Interviewer: The surface this binder covers is a mostly helical face of the ST13 protein from Enterobacteriaceae, with hydrophobic patches bordered by loops and charged side chains.

The target sequence is: MKMKKIILSIILISNSCYASDCFEITGKAYNIDPLILKAIAWNESKNKNGIKSKINKNGTYDIGIMQINSSHLDLLSKFNISEDDLLNDACINISVAGYILASNIKSRGNTWDAVGAYNAGYFNTPNAVELRRQYAMKIYKTYTKLKNNEQIID

The starting minibinder, 66 residues long, is: EEEEDEDETEEEKFNRILSMRVTLGDDEDDIFNPENLTEKQYVLYYAQQLDEPETLKLLIEFGRKQ

Computed backbone of the complex, before any changes:
Amino acid sequence: MKMKKIILSIILISNSCYASDCFEITGKAYNIDPLILKAIAWNESKNKNGIKSKINKNGTYDIGIMQINSSHLDLLSKFNISEDDLLNDACINISVAGYILASNIKSRGNTWDAVGAYNAGYFNTPNAVELRRQYAMKIYKTYTKLKNNEQIID
Amino acid sequence: EEEEDEDETEEEKFNRILSMRVTLGDDEDDIFNPENLTEKQYVLYYAQQLDEPETLKLLIEFGRKQ
């Protein structure tokens, strides 16, 4: 076993942790390609922290860089994660998104259908299936641009 | 890799993409020896051994130290 990963630490250390570093550690911790998490963040918030969505039809809203749905708040309180944490701490928000996506992969399989379920959930109505497919394709397009170091244009 | 067939239908393309895996695969270079771990390496080493909720707990603890 070789430990060849040399992290070239920049001497300048900022207390504001890099969101890109949190994508890497979360992705590796859950065995998810970190570029998928980055693609979701771009599509959900354009990588902007501190964002709440408009109120959804069912009275929920989406929180932070990965747009975590407020329906998760009761569960997350058991991890000592508050709504303010989700809103303002990008790394906590990304970690929760990784948890959700890993749970989707476990229940739906190691495929991009699990990515679609991030936004559209698990319902098997024709509309929900189509929404999951459209979401997965949207994330995939961003993912390929990130993987190829291409410019992302809305 | 160069097997791309530009003649596939839009539905065939959808199905192919939806079937692609999302995991990193097994990269042995990411396995760390626990004796001299940085905090980041520590998190990754232990996350390999945990279920999803316990991995979340570890990530939250790490993020709050940063």

How do they fit together?

Designer: The structures and binding outcomes here are all computed, with none measured. The binder's third helix lies across target Tyr30, Phe79 and Tyr99, and its second covers target Ile25 and Ala29. Its first helix meets target Arg133 and Met137, and the following loop runs past target Asn110 and Asp33. Each candidate carries substitutions in the binder and is compared with the baseline, the best design so far.

Interviewer: Take Arg21→Glu, Lys40→Asn and Arg64→Ile. Loop residue Arg21 grazes target Asn110, while Lys40 in helix two and Arg64 in helix three form salt bridges with target Asp21 and Asp85, respectively. How well does this candidate bind?

Designer: Far less well, the prediction says, so the baseline stays. No reliable pose emerges. Losing both salt bridges is a plausible cause, though the three substitutions can't be separated.

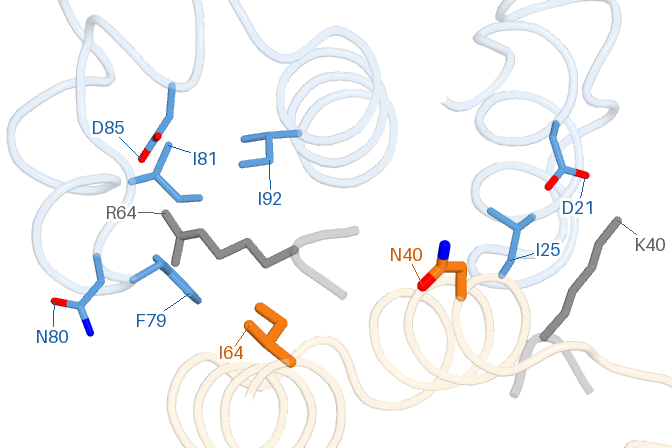
Arg64→Ile and Lys40→Asn are overlaid on the earlier pose, with old side chains gray, new ones orange, and target residues, including Asp21 and Asp85, blue. In every panel, a dashed line is a polar contact in that particular model; the text follows the consensus of the predictions, so the two can differ.

Interviewer: Gly63→Phe changes a third-helix position with no steady target contact. Better, worse or a tie?

Designer: Better, as predicted, and it becomes the baseline. Phe63 rests against target Cys22, Ile25 and Cys91, and elsewhere binder Asn15 gains a hydrogen bond to target Arg133. The ring probably covers a hydrophobic patch that glycine leaves bare.

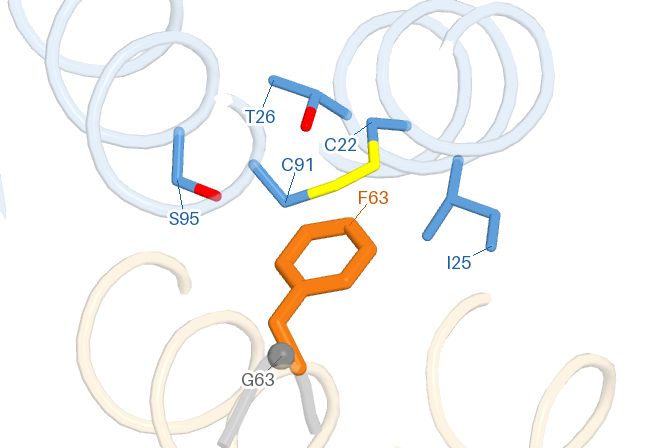
Gly63→Phe is shown with target Cys22, Ile25 and Cys91.

Interviewer: Loop residue Leu24 lies against target Lys28 and Asn31 through Asp33. What's the outcome of Leu24→Val?

Designer: No meaningful shift is predicted, so leucine stays. Valine still touches target Asn31 and Asp33, suggesting that leucine's longer reach adds little here.

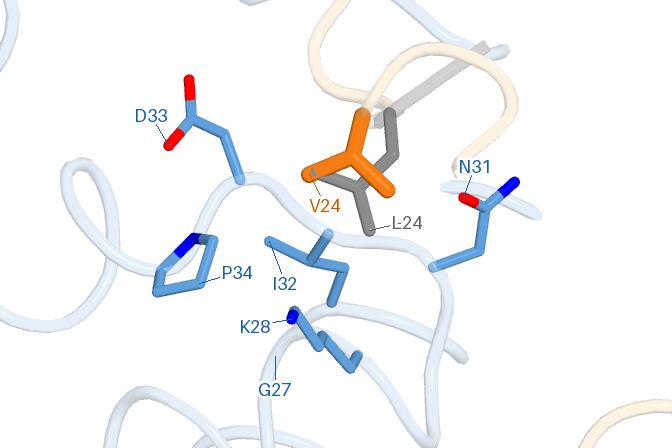
Leu24→Val appears beside target Lys28, Asn31 and Asp33.

Interviewer: In helix three, Leu56 nestles among target Phe79, Val96 and Tyr99, and Ile60 meets target Ile81 and Ile92. Do Leu56→Phe and Ile60→Glu strengthen the hold?

Designer: No, predicted binding gets much weaker, and the pair is dropped. The binder can't be placed with confidence. The ring may crowd its site, the carboxylate may be costly to bury among isoleucines, or both.

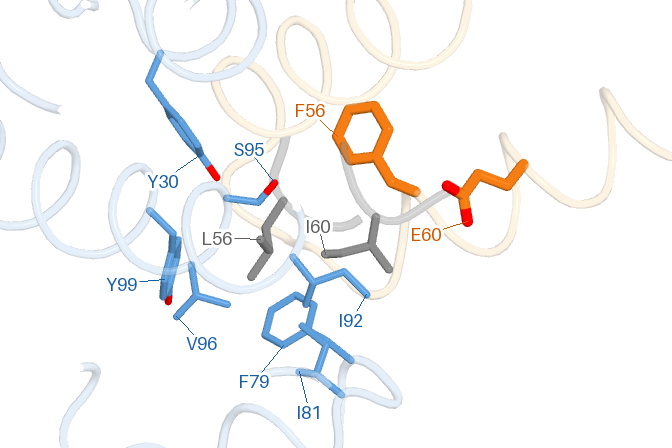
Leu56→Phe and Ile60→Glu are laid onto the earlier pose near target Phe79, Ile92 and Tyr99.

Interviewer: Binder Arg21 only brushes target Asn110, Thr111 and Trp112. After Arg21→His, how well does it bind?

Designer: Probably about as well as before, by the prediction, so the baseline holds. Histidine settles against target Asn110, and arginine's positive charge seems dispensable.

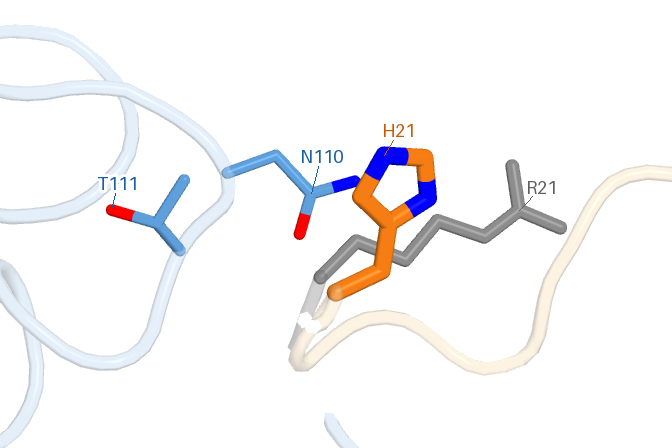
Arg21→His is shown with target Asn110 and Thr111.

Interviewer: Next are Gly25→Glu and Leu59→Phe. Gly25, in the loop, has no lasting contact, while Leu59 in helix three sits against target Thr26, Ala29, Tyr30 and Ser95. How would you tag this candidate?

Designer: Far worse in the prediction, and it is set aside. Without a trustworthy pose, I can only infer that the space around position 59 is too tight for a ring. Losing the flexible glycine could also matter.

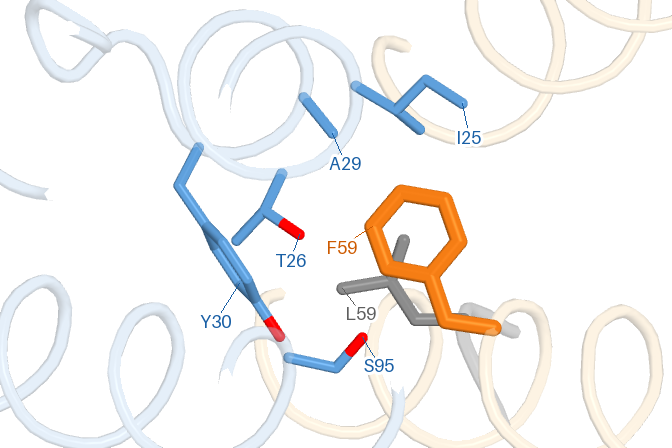
Leu59→Phe appears among target Thr26, Ala29, Tyr30 and Ser95.

Interviewer: Asn15 in helix one hydrogen-bonds to target Arg133, Leu44 in helix two touches target Lys28 and Ala29, and Leu59 also meets that alanine. What comes of Asn15→Tyr, Leu44→Trp and Leu59→Tyr?

Designer: A large predicted reduction, so none is kept. The bound arrangement is uncertain. Bulky aromatics in place of both leucines may hold the helices off the target, though no single substitution can be blamed.

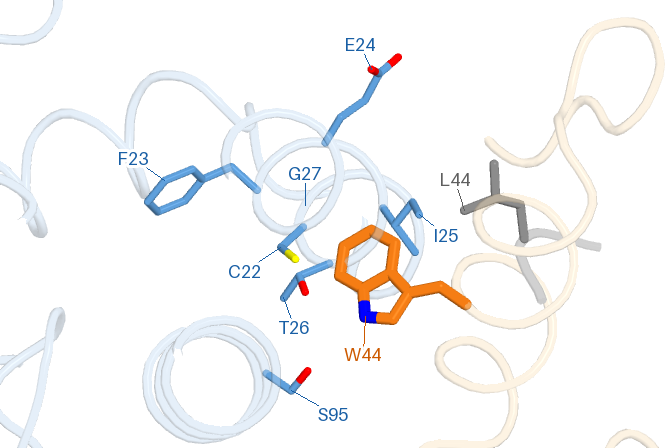
Leu44→Trp is overlaid on the earlier pose with target Cys22, Ile25 and Thr26.

Interviewer: In helix three, Glu52 forms a salt bridge with target Lys106 and lies along target Tyr30 and Tyr99, while Phe62 covers target Ile25. Do Glu52→Arg and Phe62→Lys tighten the grip?

Designer: No, modelled binding is far weaker, and the baseline stands. There is no dependable pose, but arginine would put a positive charge by target Lys106, and lysine would give up an aromatic contact. Either could hurt.

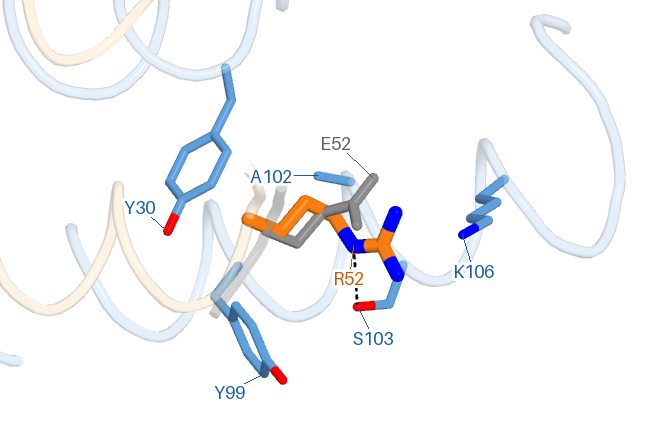
Glu52→Arg is shown with target Tyr30, Tyr99 and Lys106.

Interviewer: Binder Leu56 sits by target Phe79 and Tyr99, and binder Phe63 by target Cys22, Ile25 and Cys91. How is binding after Leu56→Tyr and Phe63→Met?

Designer: It is expected to be much poorer, so both are discarded. No convincing placement emerges. Both candidates with a ring at 56 fare badly, hinting at a leucine-sized site, but each carries a second substitution.

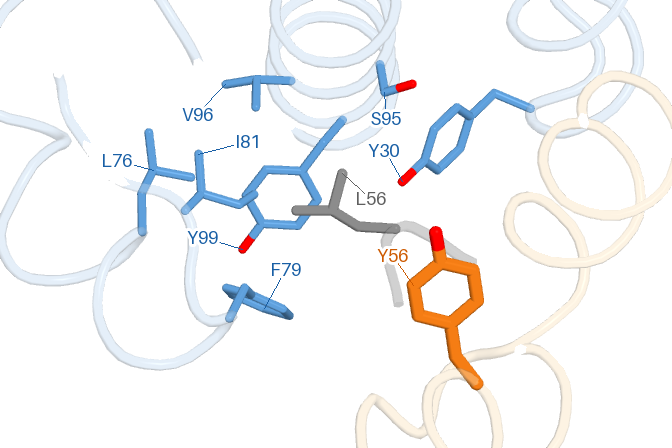
Leu56→Tyr is laid onto the earlier pose among target Phe79, Val96 and Tyr99.

Interviewer: Phe63→Tyr adds a hydroxyl to the ring over target Cys22, Ile25 and Cys91. Better, worse or a tie?

Designer: A predicted tie, so phenylalanine remains. Tyrosine keeps both cysteine contacts, trades target Ile25 for Ser95, and hydrogen-bonds to target Thr26 and the Cys22 backbone. Those bonds may only repay the cost of stripping water from the hydroxyl.

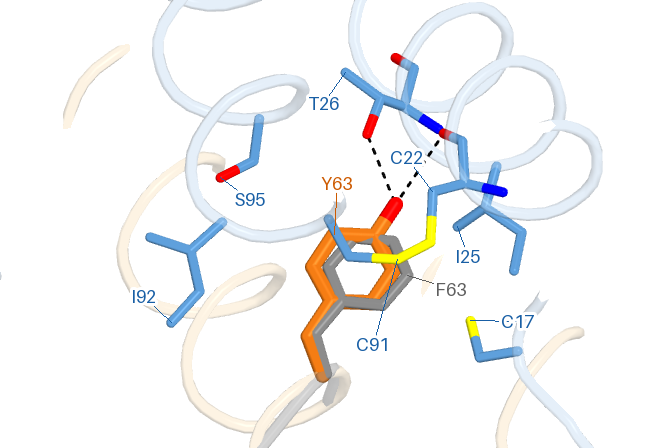
Phe63→Tyr appears with target Cys22, Thr26, Cys91 and Ser95.

Interviewer: Asp29→Arg and Asp30→Glu change two loop residues that make no consistent target contact. What's the binding outcome?

Designer: A large predicted improvement, and both enter the baseline. Glu30 forms a salt bridge with target Lys28, while Arg29 just skims target Asn31. Glutamate's extra reach may help, as may easing the crowding of negative charge in this acidic loop. Neither substitution can take sole credit.

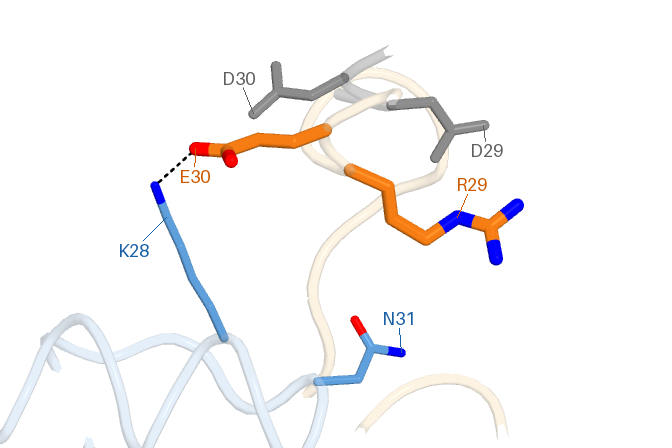
Asp30→Glu and Asp29→Arg are shown with target Lys28 and Asn31.

Interviewer: Binder Leu24 touches target Lys28 and Asp33 and shares a backbone hydrogen bond with target Asn31. Loop residue Glu35 has no steady partner. Do Leu24→Arg and Glu35→Asp strengthen binding?

Designer: No, computed binding stays roughly where it was, and neither is adopted. Arg24 keeps that bond and lies along the same stretch, perhaps using its aliphatic stem as leucine would. Asp35 finds no partner either.

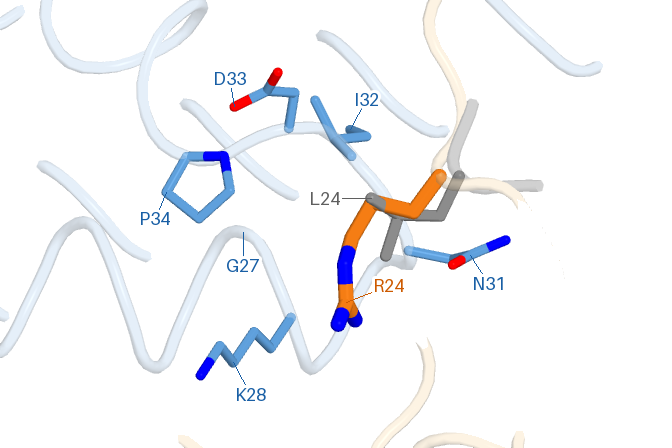
Leu24→Arg appears beside target Lys28, Asn31, Ile32 and Asp33.

Interviewer: Met20, in the loop, leans on target Tyr140 and makes a backbone hydrogen bond with target Trp112. After Met20→Leu, how well does it bind?

Designer: About equally well in the prediction, so methionine stays. Leucine preserves both interactions, which suggests that a similar hydrophobic side chain suffices.

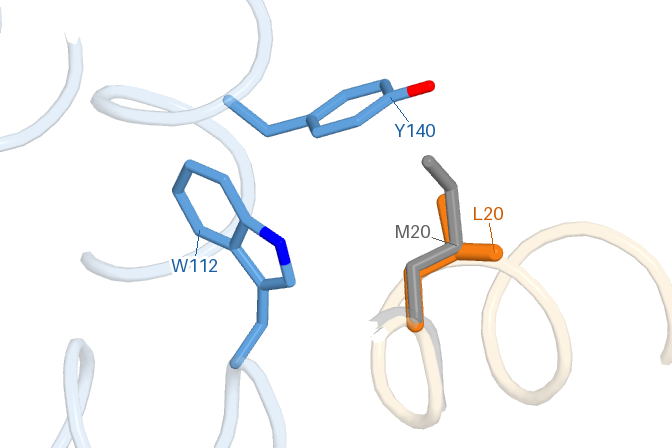
Met20→Leu is shown with target Trp112 and Tyr140.

Interviewer: Now Phe14→Lys, Arg21→His and Thr55→Ile. Phe14 in helix one contacts target Arg133 and Met137, Arg21 grazes target Asn110 and Trp112, and Thr55 in helix three meets target Ala29 and Tyr30. Your tag?

Designer: Better in the prediction, and all three join the baseline. Lys14 and Ile55 keep their predecessors' neighbors, and His21 rests on target Asn110. Isoleucine may suit its nonpolar patch better than threonine, whereas histidine alone was a tie earlier. Lys14 brings a like charge close to target Arg133, so its contacts don't explain a gain.

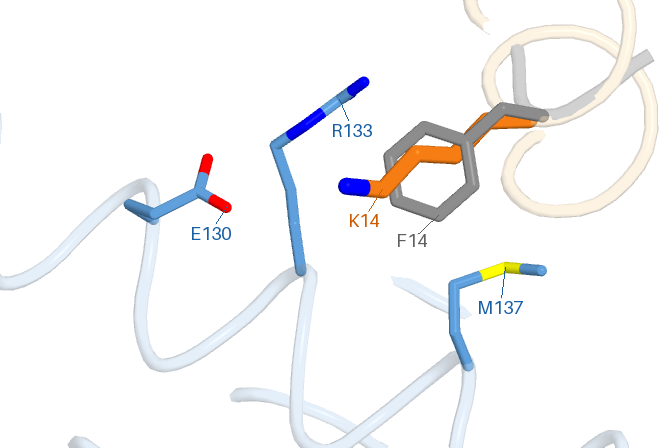
Phe14→Lys appears with target Glu130, Arg133 and Met137.

Interviewer: Binder Met20 touches target Tyr140, Leu24 lines target Lys28 and Asn31 through Asp33, and Tyr46 in helix two has no stable contact. What results from Met20→Glu, Leu24→Arg and Tyr46→Met?

Designer: A predicted reduction, leaving the baseline unchanged. Glu20 loses target Tyr140, Arg24 loses target Ile32 and Asp33, and Met46 gains nothing. Binder Leu18 and Val22 also lose their backbone bonds to target Trp112 and Asp33, respectively, so the new charges may unseat the loop.

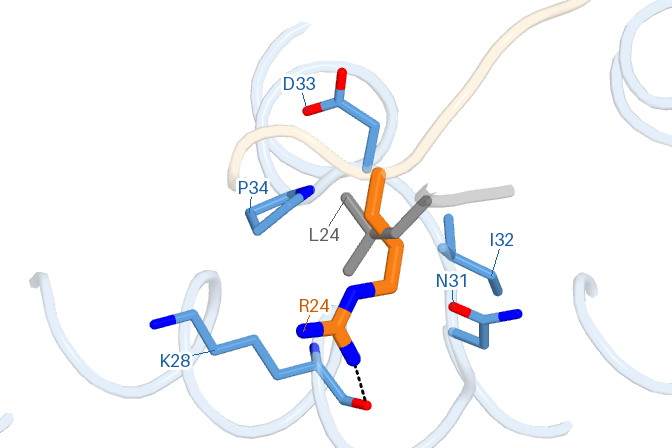
Leu24→Arg is shown near target Lys28, Asn31 and Asp33.

Interviewer: Does Leu24→Arg alone strengthen the hold, replacing the leucine along target Lys28 and Asn31 through Asp33?

Designer: No, predicted binding weakens, so leucine stays. Arg24 retains only target Lys28, and the loop's backbone bonds to target Asn31 and Asp33 disappear. The earlier candidate with this arginine kept its place and tied, so the cost apparently depends on the surrounding sequence.

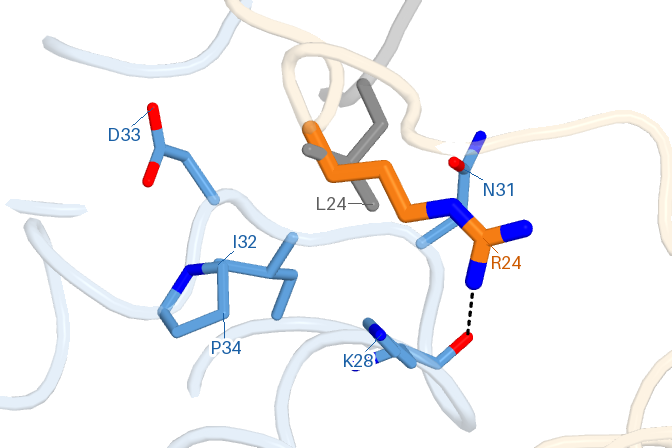
Leu24→Arg is drawn with target Lys28 and Asn31 through Pro34.

Interviewer: Binder Lys14 meets target Arg133 and Met137, His21 touches target Asn110, and Arg29 brushes target Asn31. After Lys14→Phe, His21→Asp and Arg29→Asp, how well does it bind?

Designer: Far less well, by the prediction, and none is retained. Phe14 keeps the same neighbors and Asp29 has no steady contact. Asp21 hydrogen-bonds to target Asn110, while binder Thr23 loses its bonds to that residue. Extra negative charge may disturb the loop, though the individual effects are unresolved.

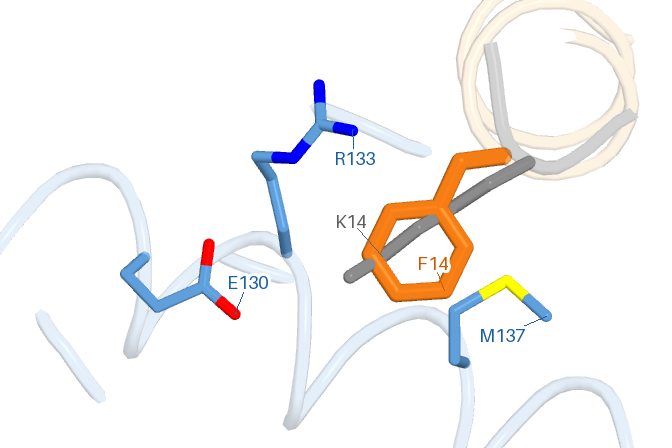
Lys14→Phe appears beside target Glu130, Arg133 and Met137.

Interviewer: Consider Pro34→Val and Ile55→Val. Loop residue Pro34 has no regular target contact, and Ile55 covers target Ala29 and Tyr30. Better, worse or a tie?

Designer: Much worse, as modelled, so the baseline stays. Val55 keeps both neighbors and Val34 gains none, yet the binder shifts. Its Glu11 and Asn15 lose their bonds to target Arg133, and its Lys14 leaves target Met137. Local contacts don't explain this; proline may help hold the binder's shape.

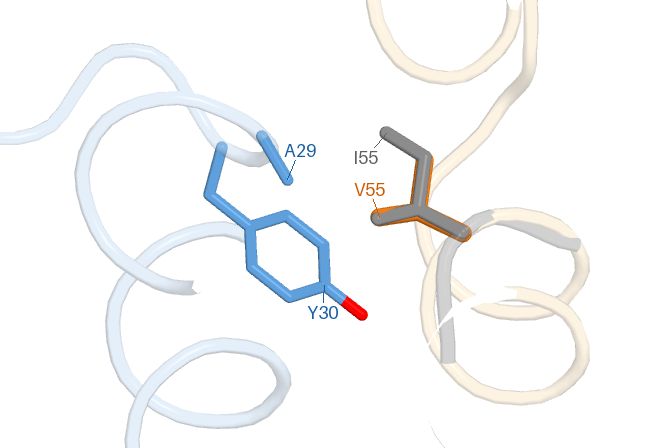
Ile55→Val is shown with target Ala29 and Tyr30.

Interviewer: Which design comes out best overall?

Designer: The one carrying Phe14→Lys, Arg21→His, Asp29→Arg, Asp30→Glu, Thr55→Ile and Gly63→Phe. It is predicted to bind far better than the start, with a confidently modelled interface.

Its sequence is: EEEEDEDETEEEKKNRILSMHVTLGDDEREIFNPENLTEKQYVLYYAQQLDEPEILKLLIEFFRKQ

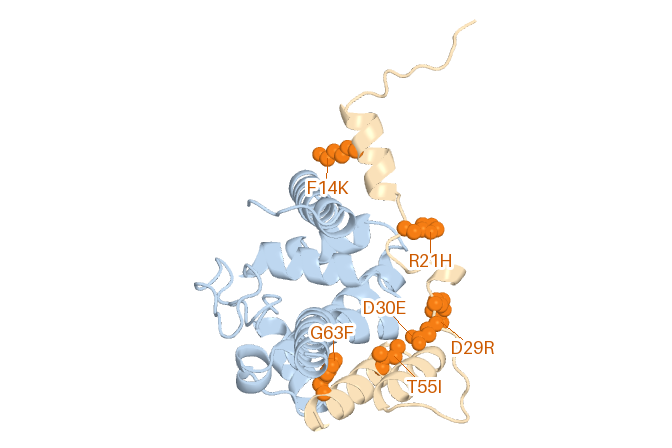
The whole final complex shows the target in pale blue and the binder in pale orange, with side chains that differ from the start as orange spheres.

Interviewer: So what does this target want from a binder?

Designer: The predictions favor a hydrophobic third-helix face, with aliphatic residues at binder positions 55, 56, 59 and 60. They favor an aromatic ring at 63 over target Cys22 and Cys91, the one gain traced to a single substitution. Binder Glu52 and Arg64 flank that face, pairing with target Lys106 and Asp85.

In the binder's loop, they favor hydrophobic residues at 20 and 24, with Val22 and Thr23 keeping their hydrogen bonds to the target. Binder Arg29 and Glu30 are favored as a pair, although the salt bridge to target Lys28 doesn't persist in the final model. Lys14, His21 and Ile55 are likewise supported only as a group.

The predictions argue against rings at binder 44, 56 or 59, acids at 20, 21 or 60, losing the flanking salt bridges, and replacing Pro34, though all those warnings come from combined substitutions. Arginine at 24 ties at best, and alone it weakens the final design's predicted binding.